# Tuning a nanobody against an HPr domain-containing protein

The target is an HPr domain-containing protein from unclassified Candidatus Rokubacteria, and the sequence used here may be a single domain of it.

Target sequence: MTARELVVPAPPEDVLPRAALALRRLGARLTRYDAGEGALEARAGRRVLPVVVRLRAVAEGSATRVTIASDTRDWRAIVRQLAAELVGAEWT

The binder is a nanobody (VHH) of 116 residues.

Starting sequence: QLQLVESGGGLVQAGGSLRLSCTASGSVGNMGWFRQGPGKEREFVAYILWSGSNTYYADSVKGRFTISRDNAKNTLYLQMNSLKSEDTAVYYCAAYFLDPWLELVWGKGTRVTVSS

Folding the sequences together gives this model.
């Protein structure tokens, strides 16, 4: 299992859409987008070796604590690449 | 051996000033300050990108606190002016270490007490 914790200086309503776009760029198909729960799920790869990625976004004041994880092996490094994209982002 | 060490906490009277420092054991990217007051959840205070040009603040500290960094020293600062009793908290440094892992590390914290 692969997991990452992040803190970013933006509210969950800004983080979720950006994470969704990043997942699509990484070749993942969104299977859940739940703004109320701060949750995303996405699936990438072939039926033989799929990568399933889950993201939870929890407000921490005006910032967001993000957890990104995969229960399966992340052989495409989606968890790490998504984390890098969110950490490297500029927020308004 | 990824470490962040905060210093500069202490007792200060309301209206006073204090400067916190956080020194990283290696190269770091984005860094931030968070705090946890008595009986409260940890909250965001300030955040600075590795370039030093973009800074972000919680509304409760805007205009009073200034975040800065010295990349040559791997050190993060928080200048706290016009301190109020509600600023009483343990202040934590957080940073992403620059390695293939982008590992988020937290310091052990430094206590700030603002007395009236």
């Amino acid at each position: 299992m692969t997991a990452r914790e992040l803190v970013v200086p933006a509210p969950p309503e800004d983080v979720l859409p950006r994470a969704a776009l990043a997942l699509r760029r990484l070749g993942a198909r969104l299977t859940r987008y739940d703004a109320g729960e701060g949750a995303l799920e996405a699936r990438a790869g072939r039926r033989v070796l799929p990568v399933v990625v889950r993201l939870r976004a929890v407000a921490e004041g005006s910032a967001t604590r993000v957890t990104i994880a995969s229960d399966t092996r992340d052989w495409r490094a989606i968890v790490r690449q998504l984390a890098a994209e969110l950490v490297g982002a500029e927020w308004t | 051996q990824l470490q962040l060490v905060e210093s500069g906490g202490g007792l200060v009277q309301a209206g006073g000033s204090l400067r916190l420092s956080c020194t990283a054991s290696g190269s770091v990217g984005n860094m931030g300050w968070f705090r946890q007051g008595p009986g409260k959840e940890r909250e965001f205070v300030a955040y600075i990108l590795w370039s030093g040009s973009n800074t972000y603040y919680a509304d409760s500290v805007k205009g009073r606190f200034t975040i800065s960094r010295d990349n040559a020293k791997n050190t993060l600062y928080l200048q706290m002016n016009s301190l109020k009793s509600e600023d009483t908290a343990v202040y934590y440094c957080a940073a992403y270490f620059l390695d293939p892992w982008l590992e988020l590390v937290w310091g052990k914290g430094t206590r700030v007490t603002v007395s009236s």

The site on the target spans a strand from Arg4 to Val7 with Pro9 just beyond it, a patch between Glu60 and Arg65, a helix face from Arg80 to Val87, and a loop from Ala89 to Trp91. Numbering runs sequentially along each chain and follows no antibody scheme.

All structures and binding outcomes described here are computed, not measured. Each variant makes one replacement in the working design, the best nanobody so far, and is compared with it.

## 1. Tyr56Ser

The binder's Tyr56 rests against the target's Pro9 and Trp91 and hydrogen-bonds to the Trp91 backbone. Tyr56Ser is predicted to weaken binding greatly, and no reliable bound arrangement emerges. Serine keeps a hydroxyl but probably lacks both the reach and the packing surface of tyrosine.

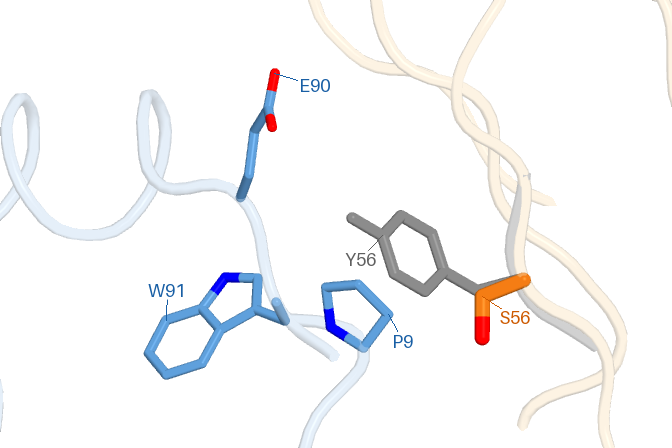
Tyr56Ser is overlaid on the earlier design's pose, with the old side chain gray, the new one orange, and target Pro9, Glu90 and Trp91 blue. The close-ups each come from a single predicted structure, whose polar contacts are dashed; the text follows the consensus of the predictions, so the two can differ.

## 2. Leu102Tyr

The binder's Leu102 lies against Ala84 and Val87 on the target helix, while its backbone hydrogen-bonds to target Arg4. Once Leu102Tyr is made, the predicted interaction is severely undermined. The nanobody cannot be placed with confidence, perhaps because a long, rigid ring fits poorly where a compact aliphatic group sits.

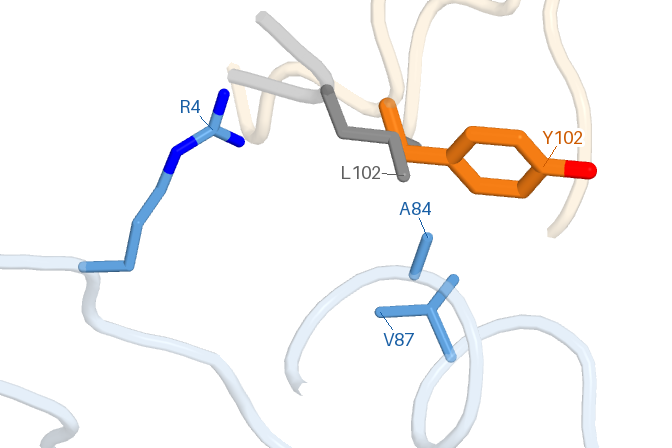
Leu102Tyr is shown with target Arg4, Ala84 and Val87.

## 3. Phe97Ala

The binder's Phe97 has no lasting contact with the target. The computed consequence of Phe97Ala for complex formation is a large loss, with no dependable binding mode. Target contacts do not explain this, though the ring may support the binder loop that carries Tyr96 and Leu102.

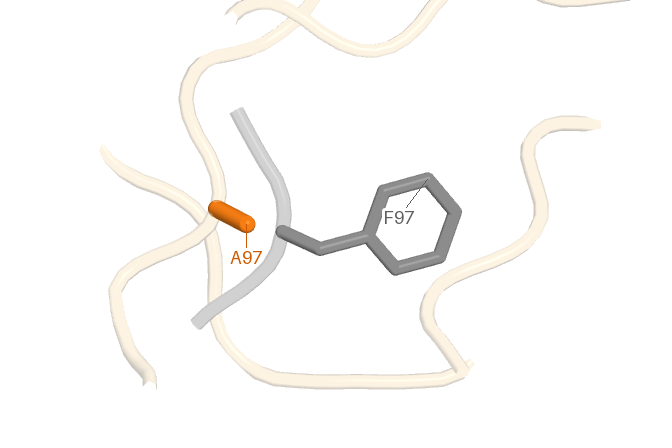
Phe97Ala is shown with no target residue near enough to draw.

## 4. Tyr47Trp

The binder's Tyr47 leans on target Pro9. Against the target, Tyr47Trp makes for a far worse predicted binder, whose position is uncertain. Aromatic rings generally pair well with proline, so the result suggests that this spot depends on the particular size and shape of tyrosine.

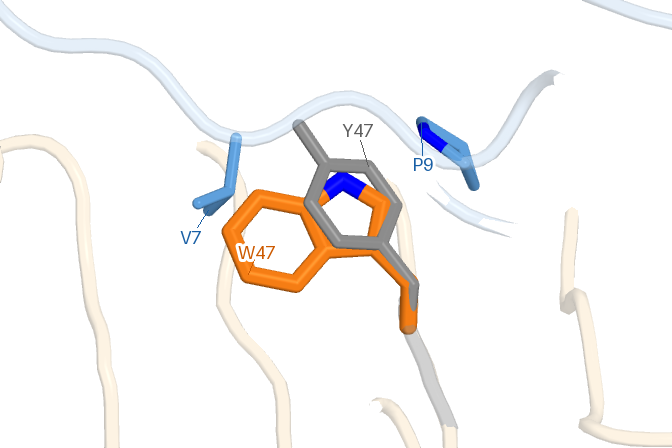
Tyr47Trp is overlaid on the earlier design's pose beside target Val7 and Pro9.

## 5. Leu49Thr

The binder's Leu49 only grazes target Glu90. The Leu49Thr variant is predicted to bind better and becomes the working design. Thr49 makes no persistent target contact, but the binder's Trp101 now also packs against target Ala84. A smaller, polar side chain may be more comfortable near the acidic Glu90, although its link to the new packing is unclear.

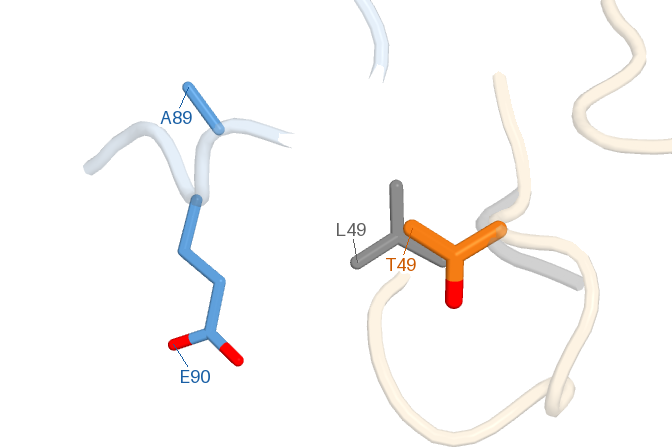
Leu49Thr is shown with target Ala89 and Glu90.

## 6. Tyr96Asp

The binder's Tyr96 bridges the target's strand and helix, touching Leu6 and Val87 and hydrogen-bonding to the Val7 backbone. With Tyr96Asp, the nanobody is expected to bind far more loosely, and no convincing complex forms. Aspartate probably falls short of the backbone partner and puts a charge beside nonpolar side chains.

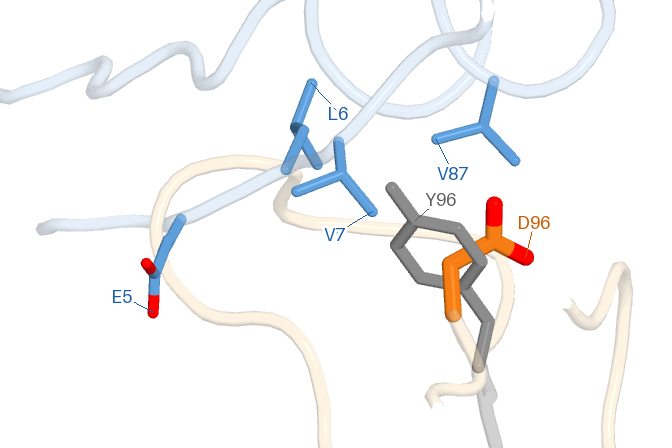
Tyr96Asp is overlaid on the earlier design's pose with target Glu5, Leu6, Val7 and Val87.

## 7. Asn30Ile

The binder's Asn30 hydrogen-bonds to the backbone of target Val87. Asn30Ile sharply weakens predicted binding and leaves the nanobody's placement unresolved. An isoleucine side chain cannot form hydrogen bonds, so the likely cost is a polar anchor at the end of the target helix.

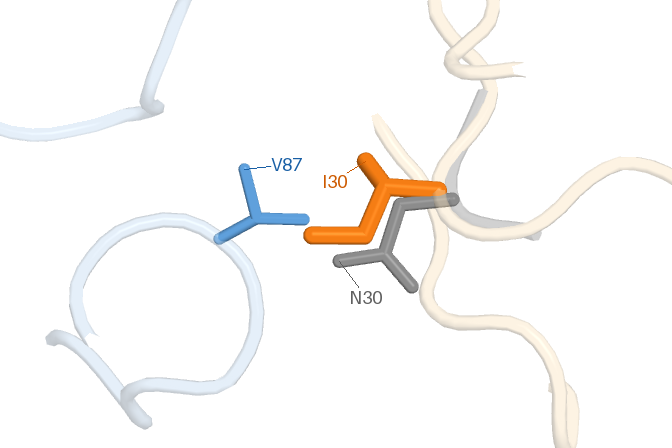
Asn30Ile is overlaid on the earlier design's pose next to target Val87.

## 8. Tyr56His

This replacement puts a different ring where the binder's Tyr56 meets target Pro9 and Trp91. Once Tyr56His is made, the modelled interaction is badly undermined, with no trustworthy bound structure. The shorter, more polar histidine probably cannot both cover those residues and reach the Trp91 backbone.

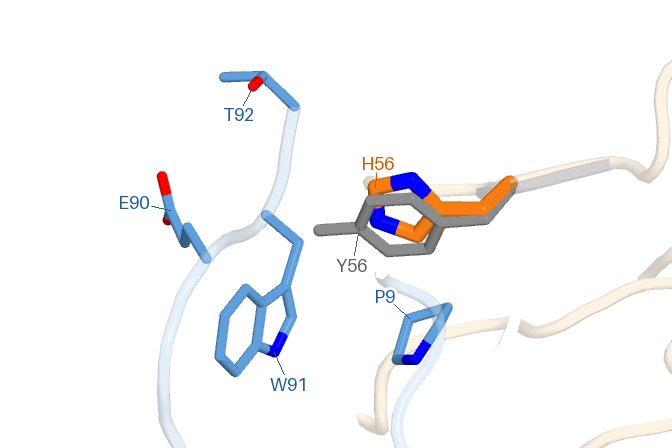
Tyr56His is overlaid on the earlier design's pose with target Pro9, Glu90, Trp91 and Thr92.

## 9. Trp101Tyr

In the working design, Trp101 packs against target Arg80 and Ala84, and its backbone hydrogen-bonds to target Arg4. For complex formation, Trp101Tyr brings a predicted loss. Tyr101 keeps the Arg4 and Arg80 contacts but not the one with Ala84, and the binder's Leu102 loses its packing on target Ala83. The smaller ring seems to cover the helix less fully.

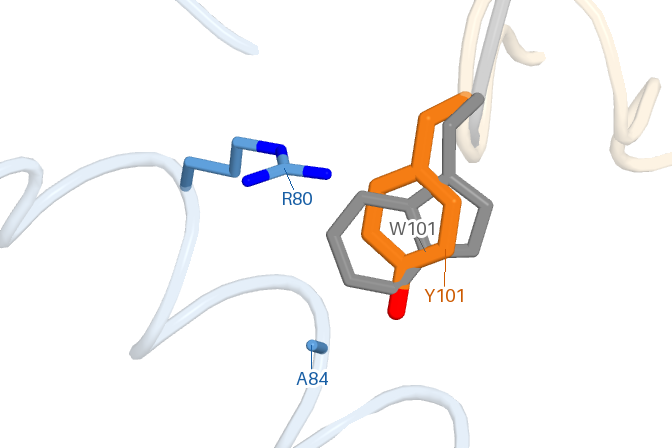
Trp101Tyr is shown with target Arg80 and Ala84.

## 10. Trp101Asp

Here an acid takes the place of the binder's Trp101, beside target Ala84 and the positively charged Arg80. Trp101Asp makes for a worse binder in the prediction. Asp101 forms a salt bridge with Arg80, still packs against it, and keeps the backbone bond to target Arg4. As with tyrosine, however, the Ala84 contact disappears, along with that between binder Leu102 and target Ala83. The charge pair apparently does not repay the lost nonpolar packing.

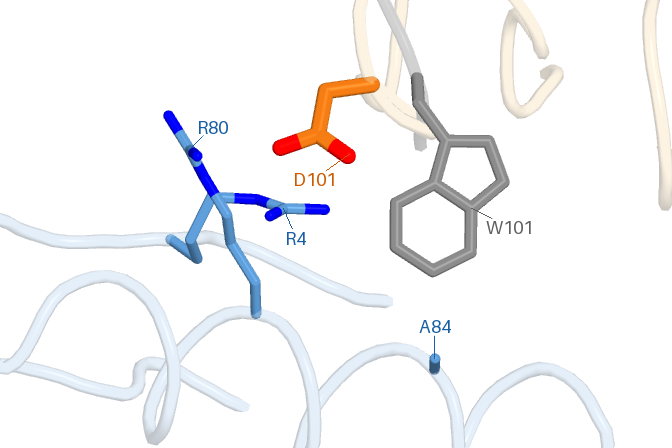
Trp101Asp is shown with target Arg4, Arg80 and Ala84.

## 11. Leu98Gly

The binder's Leu98 makes no consistent contact with the target. The Leu98Gly variant is computed to bind better, so the working design now carries Leu49Thr/Leu98Gly. Gly98 has no steady target partner either, and the binder's Trp101 gives up its backbone bond to target Arg4 and its packing on Ala84. The contacts therefore do not explain the gain. Glycine allows backbone angles that leucine disfavors, which might let the loop settle with less strain.

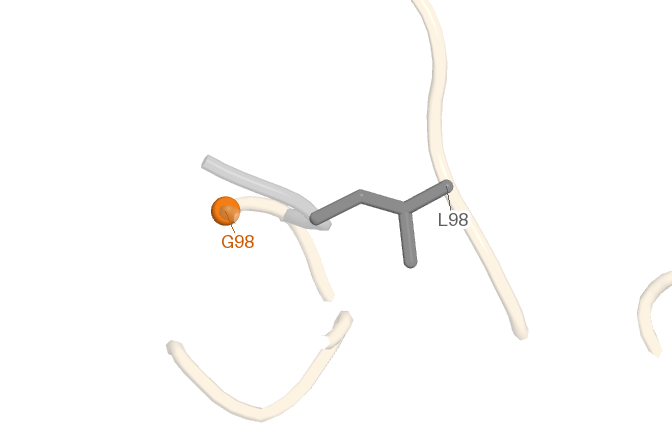
Leu98Gly is shown with no target residue close enough to appear.

## 12. Tyr47Leu

This replacement swaps the binder's ring on target Pro9 for a branched aliphatic group. With Tyr47Leu, the nanobody is predicted to hold the target much more loosely and finds no well-defined position. Since tryptophan also fares poorly, hydrophobic character alone appears insufficient here.

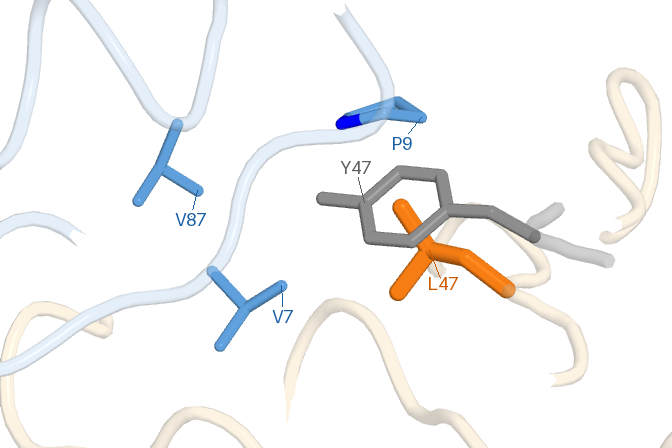
Tyr47Leu is shown with target Val7, Pro9 and Val87.

## 13. Tyr96Met

The binder's Tyr96 still touches target Leu6 and Val87 and bonds to the Val7 backbone. Tyr96Met greatly weakens modelled binding, leaving no reliable complex. Methionine suits nonpolar neighbors in principle, so the missing ring, the missing hydroxyl or both are probably responsible.

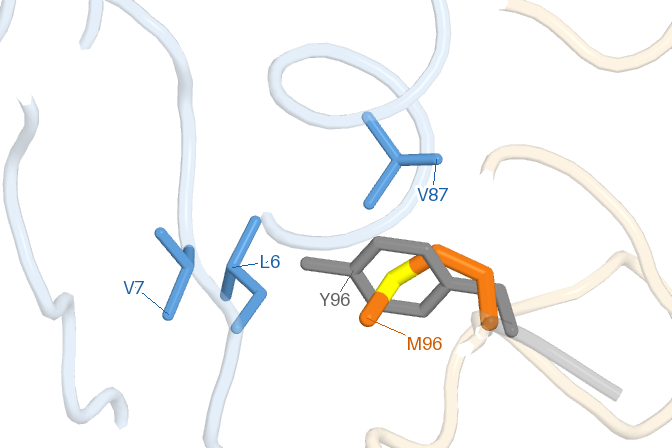
Tyr96Met is shown with target Leu6, Val7 and Val87.

## 14. Asn54Glu

The binder's Asn54 makes only glancing contact with target Glu90. Once Asn54Glu is made, the predicted interaction is weakened. Glu54 sits close to Glu90, and repulsion between their negative charges is the likely cause. Even a marginal position can matter when it carries a charge.

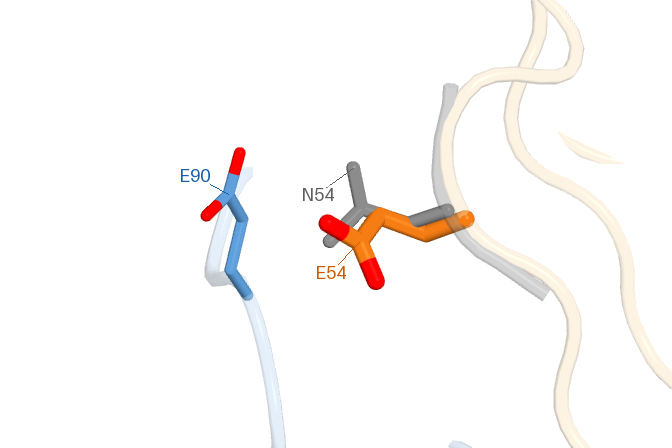
Asn54Glu is shown with target Glu90.

## 15. Trp101Ile

With Gly98 in the working design, Trp101 merely brushes target Val87. Trp101Ile is expected to make a worse binder. Ile101 brushes Val87 in the same way, so the contacts offer no explanation. Taken with the tyrosine and aspartate results, this suggests that tryptophan may also help shape its own loop.

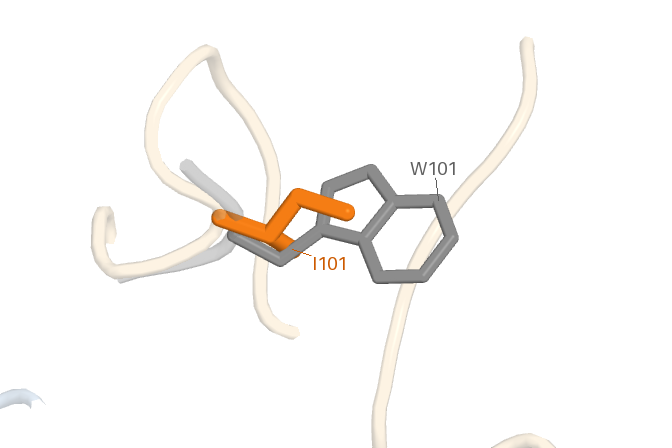
Trp101Ile is shown with no target residue within drawing distance.

## 16. Tyr96Trp

Here a larger aromatic group replaces the binder's tyrosine against target Leu6, Val87 and the Val7 backbone. The Tyr96Trp variant is predicted to bind far worse and has no settled placement. With aspartate and methionine also disfavored, the site seems to need tyrosine's combination of ring size and hydrogen-bond geometry.

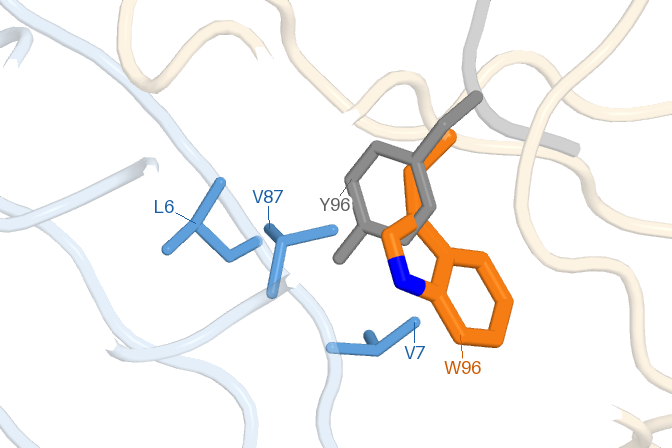
Tyr96Trp is overlaid on the earlier design's pose with target Leu6, Val7 and Val87.

## 17. Tyr56Lys

This replacement brings a positive charge to where the binder's Tyr56 contacts target Pro9 and Trp91, near the acidic Glu90. With Tyr56Lys, computed binding is far looser, and the bound arrangement is uncertain. Any attraction to Glu90 apparently cannot make up for the ring packing and backbone hydrogen bond, in keeping with the serine and histidine results.

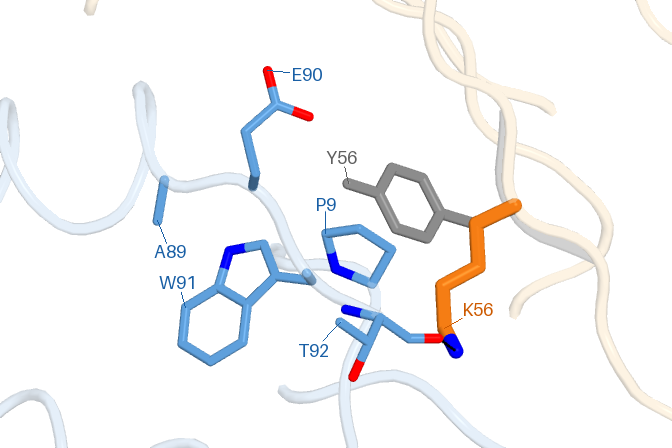
Tyr56Lys is shown with target Pro9, Ala89, Glu90, Trp91 and Thr92.

## The resulting design and what the target favors

The best design of the series is Leu49Thr/Leu98Gly, which is predicted to bind far better than the starting nanobody and has a confidently modelled interface.

Final sequence: QLQLVESGGGLVQAGGSLRLSCTASGSVGNMGWFRQGPGKEREFVAYITWSGSNTYYADSVKGRFTISRDNAKNTLYLQMNSLKSEDTAVYYCAAYFGDPWLELVWGKGTRVTVSS

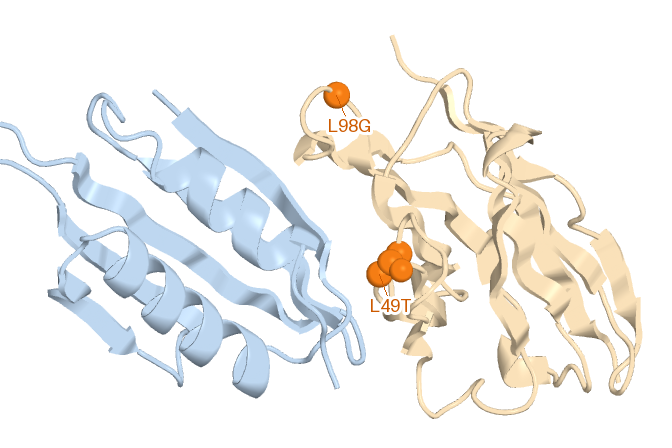
The whole final complex is shown with the target pale blue, the binder pale orange, and the Leu49Thr/Leu98Gly replacements as orange spheres.

The predictions favor a binder that covers the target's nonpolar strand and helix surfaces while hydrogen-bonding to exposed backbone. Tyrosine is preferred over every alternative tried at binder position 96, between target Leu6 and Val87, at 56, against Pro9 and Trp91, and at 47, on Pro9. Binder position 30 favors a hydrogen-bonding asparagine for the target's Val87 backbone. Position 102 favors a compact leucine against target Arg4, Ala83, Ala84 and Val87.

Other modelled contacts are untested by replacement. The binder's Phe34, Leu104 and Trp106 gather around target Val7, and its Phe44 lies on target Pro9, Ser62 and Ala63. Its Arg42 forms a salt bridge with target Glu60, although it also sits near the like-charged Arg65.

Around this core, the predictions favor threonine at binder position 49 and glycine at 98 over leucine, yet they favor keeping the large rings of Phe97 and Trp101. Sparse contact with the target thus does not make a residue dispensable. The changes to avoid, by these predictions, are resizing the interface tyrosines, trading their packing for a charge, removing side chains that bond to the target backbone, and placing an acid next to target Glu90.